# Mutating a minibinder against a Mycobacterium tuberculosis oxidoreductase

The starting design was a 65-residue minibinder modelled against an oxidoreductase from Mycobacterium tuberculosis. Every structure and binding outcome here came from computation rather than experiment.

Target: MPALLRGLARSGRDRSAFEVSCEVMVATGADDAELAAACTATRKQIAFYGSTPAYRKVLEQHGWGDLHPELHRLSKLGEWEAMGGLIDDEMLGAFAVVGPVDTIAGALRNRCEGVVDRVLPIFMAASQECINAALQDFRR

Starting design: DERYSRLRQEDLDDFAEAAASMLGIDPDDDGVRVSYYVDDDGQFYLVIEYDGEREEFPILVSLLQ

Modelled complex:
Amino acid sequence: MPALLRGLARSGRDRSAFEVSCEVMVATGADDAELAAACTATRKQIAFYGSTPAYRKVLEQHGWGDLHPELHRLSKLGEWEAMGGLIDDEMLGAFAVVGPVDTIAGALRNRCEGVVDRVLPIFMAASQECINAALQDFRR
Amino acid sequence: DERYSRLRQEDLDDFAEAAASMLGIDPDDDGVRVSYYVDDDGQFYLVIEYDGEREEFPILVSLLQ
């Protein structure tokens, strides 16, 4: 694991009680097709969260509370592909870092600057090669 | 742990129901096994096991702040 991804583990047994970590979904790819697939997977994941009562407040905090009842209704119908289509680019960008592999490190630094003790990137539908490349740039 | 104290059993049940549905599995099927774990980096995962298959779903707990 890259040093950044392992930083929290060094803090000891009670590390989760007092550190601020930022879980960030990442949609990236080595070419346009791979990037598009990662975005589709990420939209579907956001729709999964937004369909549940626990994440309703999260949507409301962004002004997107009206989306929750529709996501919840569609989840009851099993319409998971359609639900991902309800997640527009603004919503995608609010919850994820999106872009070509060489842009990911800078975007992660910008997302977490100033407040967060560490970042925990969660890659959606990415090959291990893409993950390694994105994280290698993060390390310089 | 205070981070996970915001996750009520009802919330976990809602996540599991949605995850099973997304996999095309009846969440009430007796063969469905639901579990949870936290990895070394503190990332929470929901685990669904059914018919010999195992699927993991990350749950972004930090967003619930």

The binder's first helix lay across target Phe48, Thr52 to Tyr55 and Trp80, with binder Glu17 forming a salt bridge to target Lys76. Binder Asp41 and Gln43 reached target Arg118, Leu120, Ile122 and Glu23. The binder's tail hydrogen-bonded to target Glu23 and set its leucines against a largely hydrophobic surface. This design was the first baseline.

## 1. P58F+L64F

Binder Pro58, in the third strand, touched target Ile122 and Tyr49, while tail residue Leu64 rested on target Ala54 and Tyr55. The variant's predicted binding fell far below the baseline's.

Phe58 added target Met25, Gln45 and Met124, and Phe64 kept the same partners, but binder Ala18 and Ser21 lost contacts with target Trp80. The extra bulk may have unseated the helix.

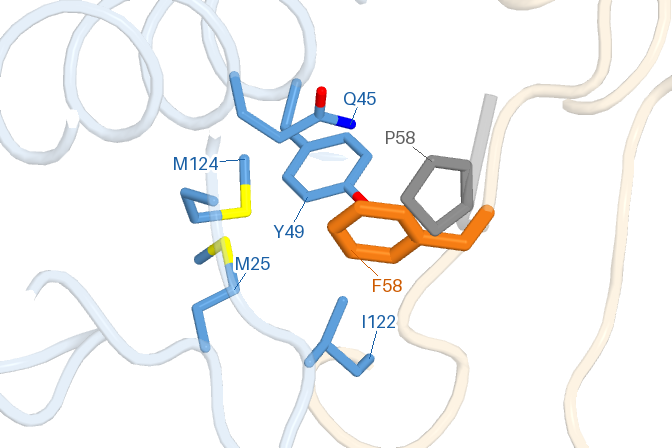
P58F, with the old side chain gray and the new one orange, beside target Met25, Gln45, Tyr49, Ile122 and Met124 in blue. Each close-up shows one of several predicted models, with close polar atoms joined by dashes; the description keeps to bonds found in a majority of the models.

## 2. D11L+F44H

Binder Asp11, in the first helix, lay against target Ala54; Phe44, in the second strand, had no steady target partner. D11L+F44H, placed in the baseline, shifted predicted binding unfavorably.

Leu11 still met target Ala54, and His44 remained unengaged. Contacts with target Trp80 were again lost, perhaps outweighing gains at target Phe48 and Tyr55.

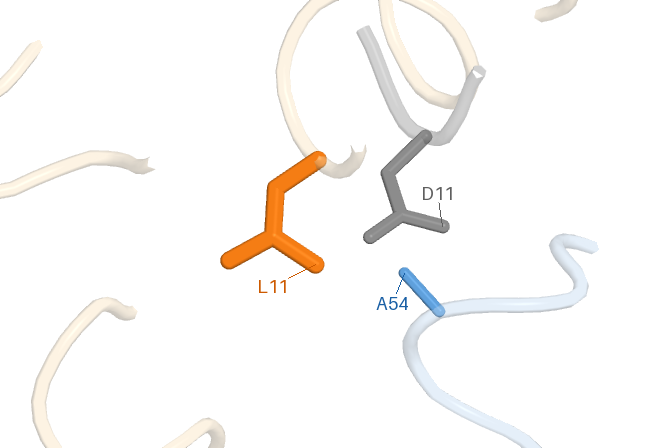
D11L beside target Ala54.

## 3. F15I+L60N

Binder Phe15, on the helix, covered target Thr52, Ala54 and Tyr55. In the tail, Leu60 nestled among target Glu23, Met25, Tyr49 and Ile122. Next to the baseline, this variant was predicted to bind far worse.

It could not be placed reliably on the target. Removing an aromatic ring while putting a polar amide into a greasy site plausibly weakened two anchors together.

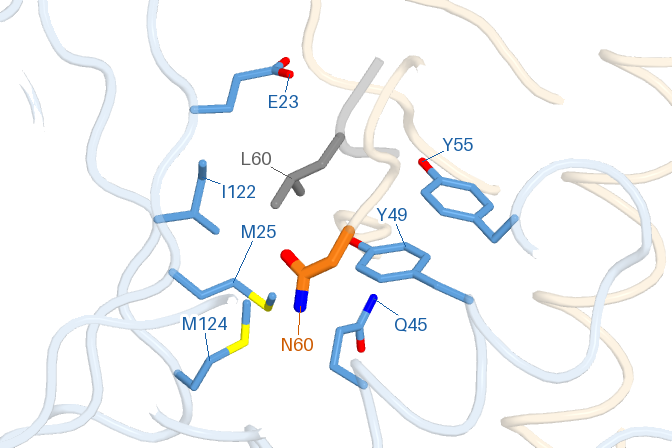
L60N, overlaid on the earlier pose, near target Glu23, Met25, Tyr49 and Ile122.

## 4. L60F+L64F

Binder Leu60 occupied the site around target Met25 and Tyr49, and Leu64 leaned on target Ala54 and Tyr55. What the pair did, basically, was reduce predicted binding sharply.

The rings added target Val24 and Val58, respectively, but binder Gln43 lost its hydrogen bond to target Glu23, and binder Ile59 left target Phe48. Larger side chains apparently disturbed the surrounding fit.

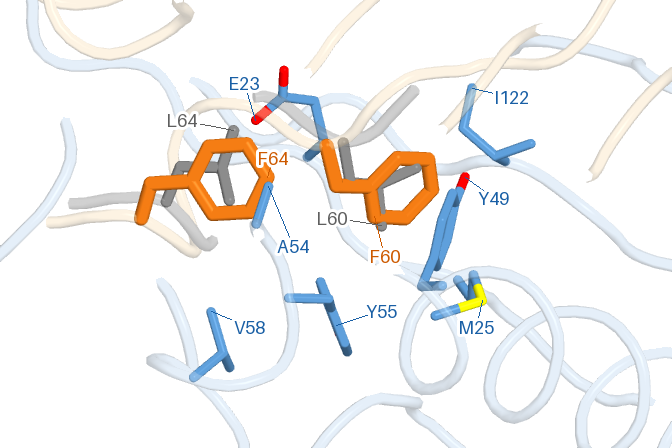
L60F+L64F among target Met25, Tyr49, Ala54, Tyr55, Val58 and Ile122.

## 5. A19L+L64A

Binder Ala19, on the helix, touched target Phe48, and Leu64 covered target Ala54 and Tyr55. The computed binding outcome, compared with the baseline, was a large loss.

No dependable arrangement emerged. Crowding at position 19, lost hydrophobic cover at 64, or both could have been responsible.

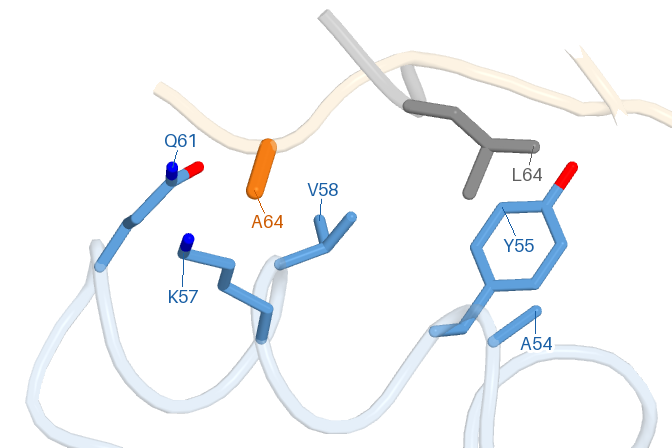
L64A, overlaid on the earlier pose, near target Ala54, Tyr55 and Val58.

## 6. D1S+Y45R

Neither binder Asp1, at the N-terminus, nor Tyr45, in the second strand, touched the target consistently. The variant's predicted binding outperformed the baseline's, and both mutations were carried forward.

Neither new residue engaged the target, and binder Gln43 stopped packing against target Glu23. The contacts did not explain the gain.

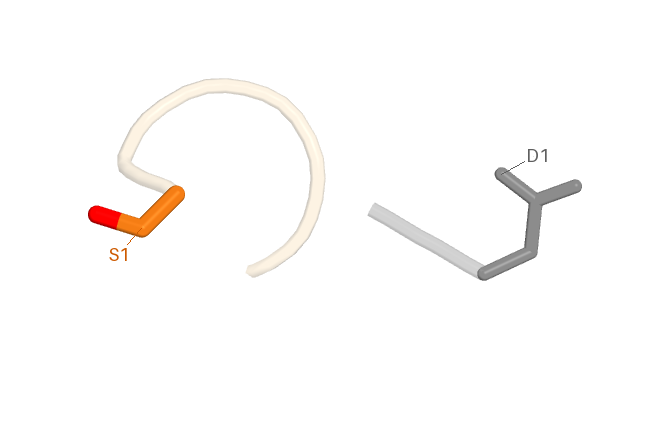
D1S, with the old binder overlaid on the new pose and no target residue close enough to draw.

## 7. A19G+D41R

Binder Ala19 sat against target Phe48, and loop residue Asp41 against target Leu120. Introduced into the baseline, A19G+D41R shifted modelled binding favorably, and both were kept.

Gly19 only grazed target Phe48. Arg41 retained target Leu120 and hydrogen-bonded to the backbone of target Pro121, while binder Pro58 gained packing against target Gln45. Arginine's reach and hydrogen-bond donors offered a plausible explanation, although neither mutation was tested alone.

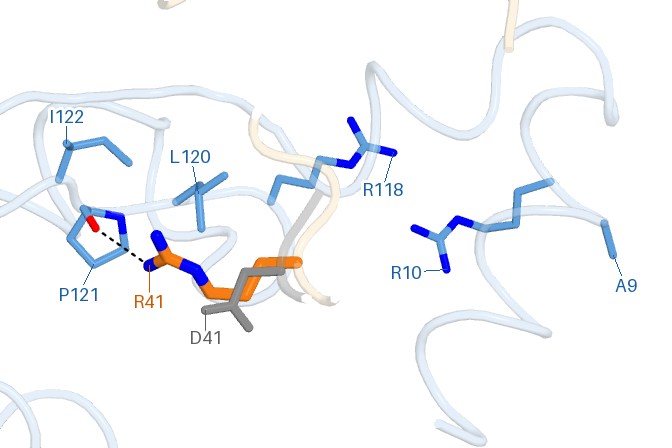
D41R near target Arg118, Leu120, Pro121 and Ile122.

## 8. Y4F+F44L

Binder Tyr4, in the N-terminal loop, and Phe44 both lacked steady target contacts. Next to the baseline, the variant was predicted to bind better, and it became the new baseline.

Phe4 settled onto target Met1 and Leu5, and Leu44 brushed the latter. Binder Leu7 and Leu12 also gained target Leu5, with Leu12 reaching target Pro2. Together, the mutations seemed to let a hydrophobic cluster form around the target's N-terminus.

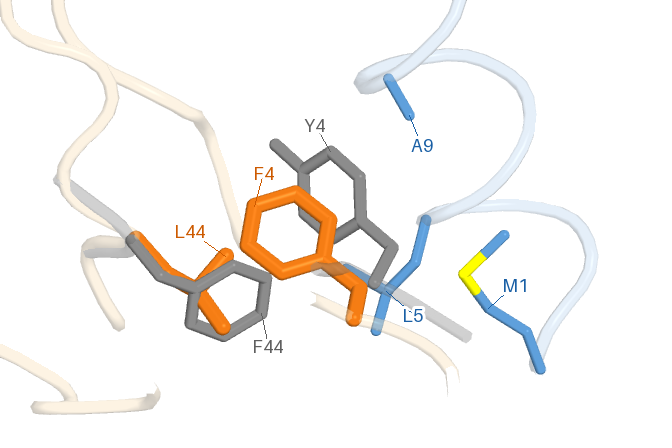
Y4F+F44L near target Met1, Leu5 and Ala9, with the old binder overlaid on the new pose.

## 9. Q9W+A18W

On the binder's helix, Gln9 skimmed target Pro2, and Ala18 fitted against target Phe48 and Trp80. In essence, Q9W+A18W cut predicted binding severely.

Both tryptophans made broad contacts, and Trp18 hydrogen-bonded to target Ser75. However, binder Ser21 and Pro58 lost hydrogen bonds to target Ser75 and Gln45, respectively, and binder Leu12 left target Pro2. The rings probably displaced better-fitting interactions.

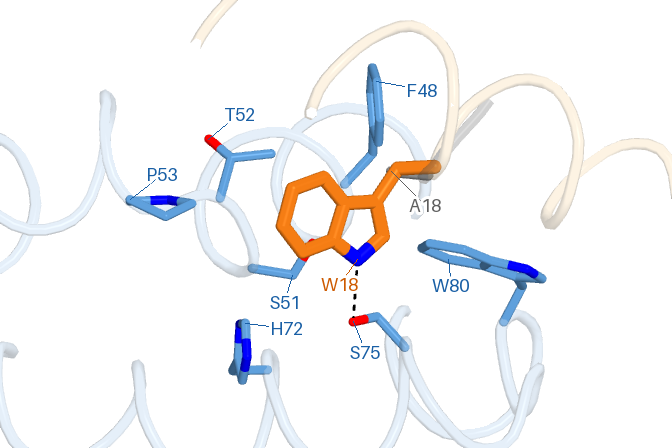
A18W among target Phe48, Ser51, Thr52, His72, Ser75 and Trp80.

## 10. R3P+L63A

Binder Arg3, in the N-terminal loop, grazed target Phe18 and Val20; tail residue Leu63 lay against target Tyr55 and Phe95. Relative to the baseline, the predicted binding outcome was a heavy loss.

Pro3 had no steady partner, and Ala63 only brushed target Tyr55 and Val58. The binder moved, pulling its Leu7 and Leu12 off the target's N-terminus. A shortened tail anchor or a stiffened loop could have contributed.

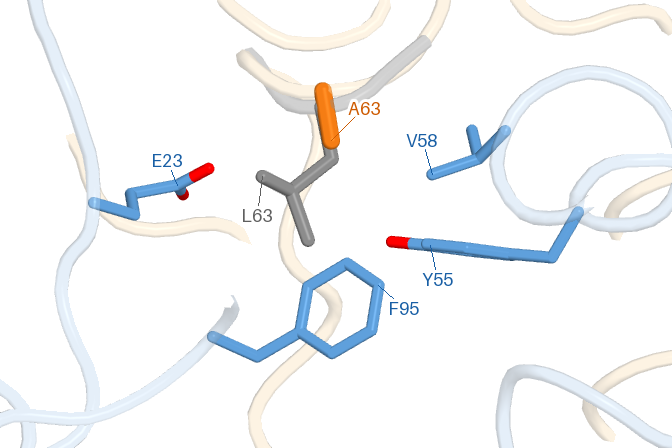
L63A near target Glu23, Tyr55, Val58 and Phe95.

## 11. Q43Y+L60K

Binder Gln43, in the second strand, hydrogen-bonded to target Glu23 and touched target Leu120 and Ile122. Leu60 filled the neighboring hydrophobic site. The variant's modelled binding greatly underperformed the baseline's.

Its placement was uncertain. Lysine, like asparagine earlier, probably suited the Leu60 site poorly, though each came with another mutation.

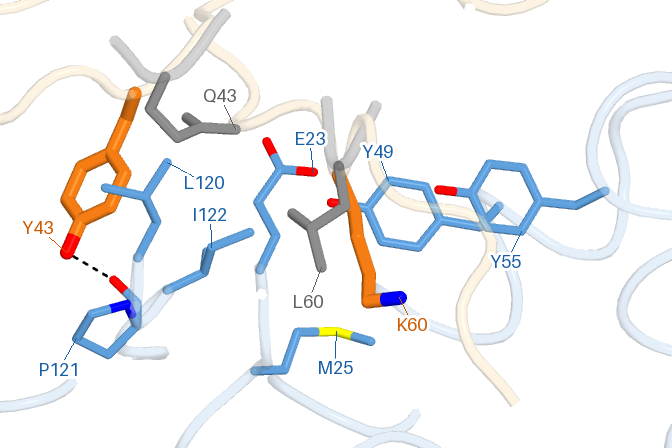
Q43Y+L60K near target Glu23, Met25, Tyr49, Leu120 and Ile122.

## 12. L7N+Y36N

Binder loop residue Leu7 rested on target Leu5, and Tyr36, in the first strand, lightly touched target Leu4 and Leu8. Added to the baseline, L7N+Y36N shifted predicted binding steeply downward.

Neither asparagine held a target contact, and binder Leu12 lost target Pro2 and Leu5. Polar amides likely broke up the hydrophobic cluster.

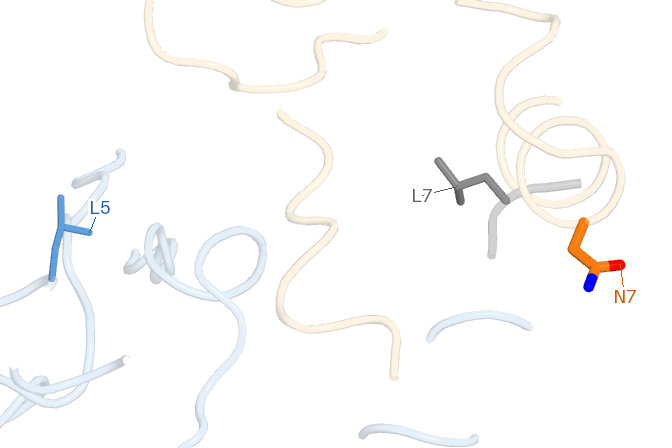
L7N beside target Leu5.

## 13. R3L+L12F

Binder Arg3 lay at the edge of target Phe18 and Val20, while helix residue Leu12 contacted target Pro2 and Leu5. The variant was predicted to bind about as well as the baseline, which was retained.

Neither replacement engaged the target steadily, binder Leu7 lost target Leu5, and binder Leu64 lost target Ala54. The contacts did not explain this tolerance, which cautioned against treating the cluster as essential.

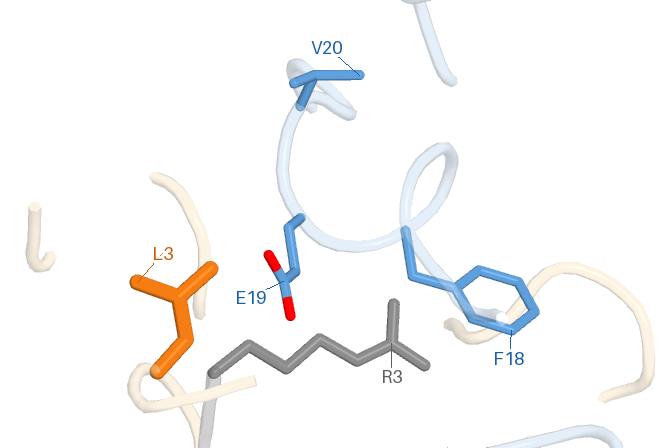
R3L near target Phe18, Glu19 and Val20.

## 14. S5V+Q43R

Binder loop residue Ser5 just reached target Met1, and Gln43 hydrogen-bonded to target Glu23. The basic effect of S5V+Q43R was to reduce predicted binding.

The binder shifted, its N-terminal loop forming backbone hydrogen bonds with target Ser16, Phe18 and Val20. Arg43 bonded to the backbone of target Pro121 instead of target Glu23, and contacts with target Pro2, Leu5 and Leu8 were lost. The new bonds apparently did not compensate.

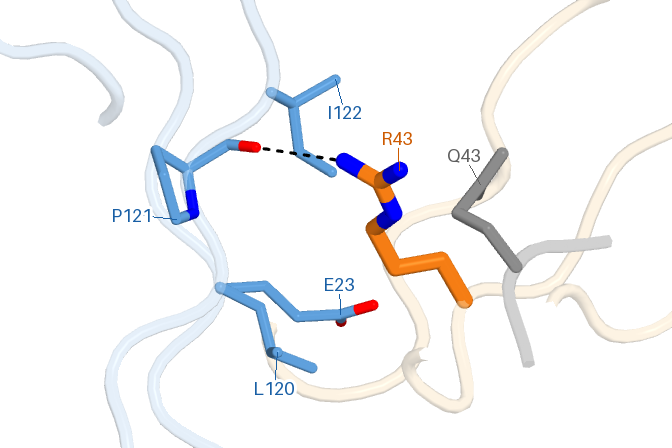
Q43R near target Glu23, Leu120, Pro121 and Ile122.

## 15. V38Y+L63F

Binder Val38, in the first strand, met target Leu8, and Leu63 met target Tyr55 and Phe95. Against the baseline, the computed binding outcome was a loss.

Phe63 added target Met25, but Tyr38 found no steady partner. The binder repositioned, and its Leu7 and Leu12 disengaged, suggesting that one or both rings were too bulky.

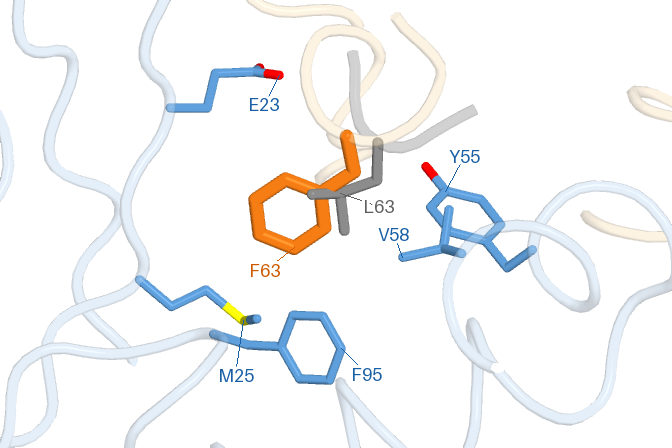
L63F among target Met25, Tyr55, Val58 and Phe95.

## 16. S21V+R41W

Binder Ser21, on the helix, hydrogen-bonded to target Ser75 and Trp80, as Arg41 did to target Pro121. The variant's predicted binding underperformed the baseline's.

Val21 made only glancing contacts, and Trp41 kept only target Leu120. Losing hydrogen bonds at both sites was the likely cost.

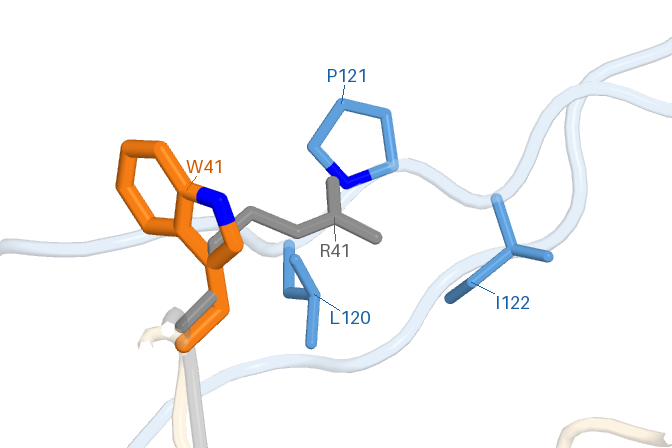
R41W beside target Leu120, Pro121 and Ile122.

## The final design and what the target favors

The best design was variant 8, carrying D1S+Y4F+A19G+D41R+F44L+Y45R. It had a confidently modelled interface and was predicted to bind far better than the start.

Final design: SERFSRLRQEDLDDFAEAGASMLGIDPDDDGVRVSYYVDDRGQLRLVIEYDGEREEFPILVSLLQ

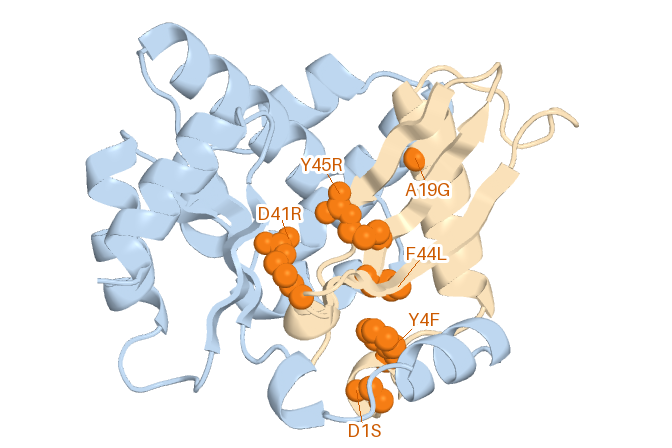
The final complex, with the target pale blue, the binder pale orange and side chains that differ from the start as orange spheres.

Because mutations came in pairs, preferences at single positions remained inferences. The predictions favored leucines at binder positions 60, 63 and 64, against target Met25, Tyr49, Tyr55 and Phe95, alongside the tail's backbone bonds to target Glu23. On the binder's helix, they favored aromatic Phe15, small residues at 18 and 19 facing target Phe48, and a hydrogen-bonding serine at 21 beside target Ser75 and Trp80.

They also favored hydrogen-bond donors at binder Arg41 and Gln43, for target Pro121 and Glu23, and hydrophobic binder Phe4, Leu7 and Val38 near the target's N-terminus, with position 12 more forgiving. They disfavored polar or shortened replacements for the hydrophobic anchors, and large rings at sites that already fitted, where added contacts repeatedly came with losses elsewhere.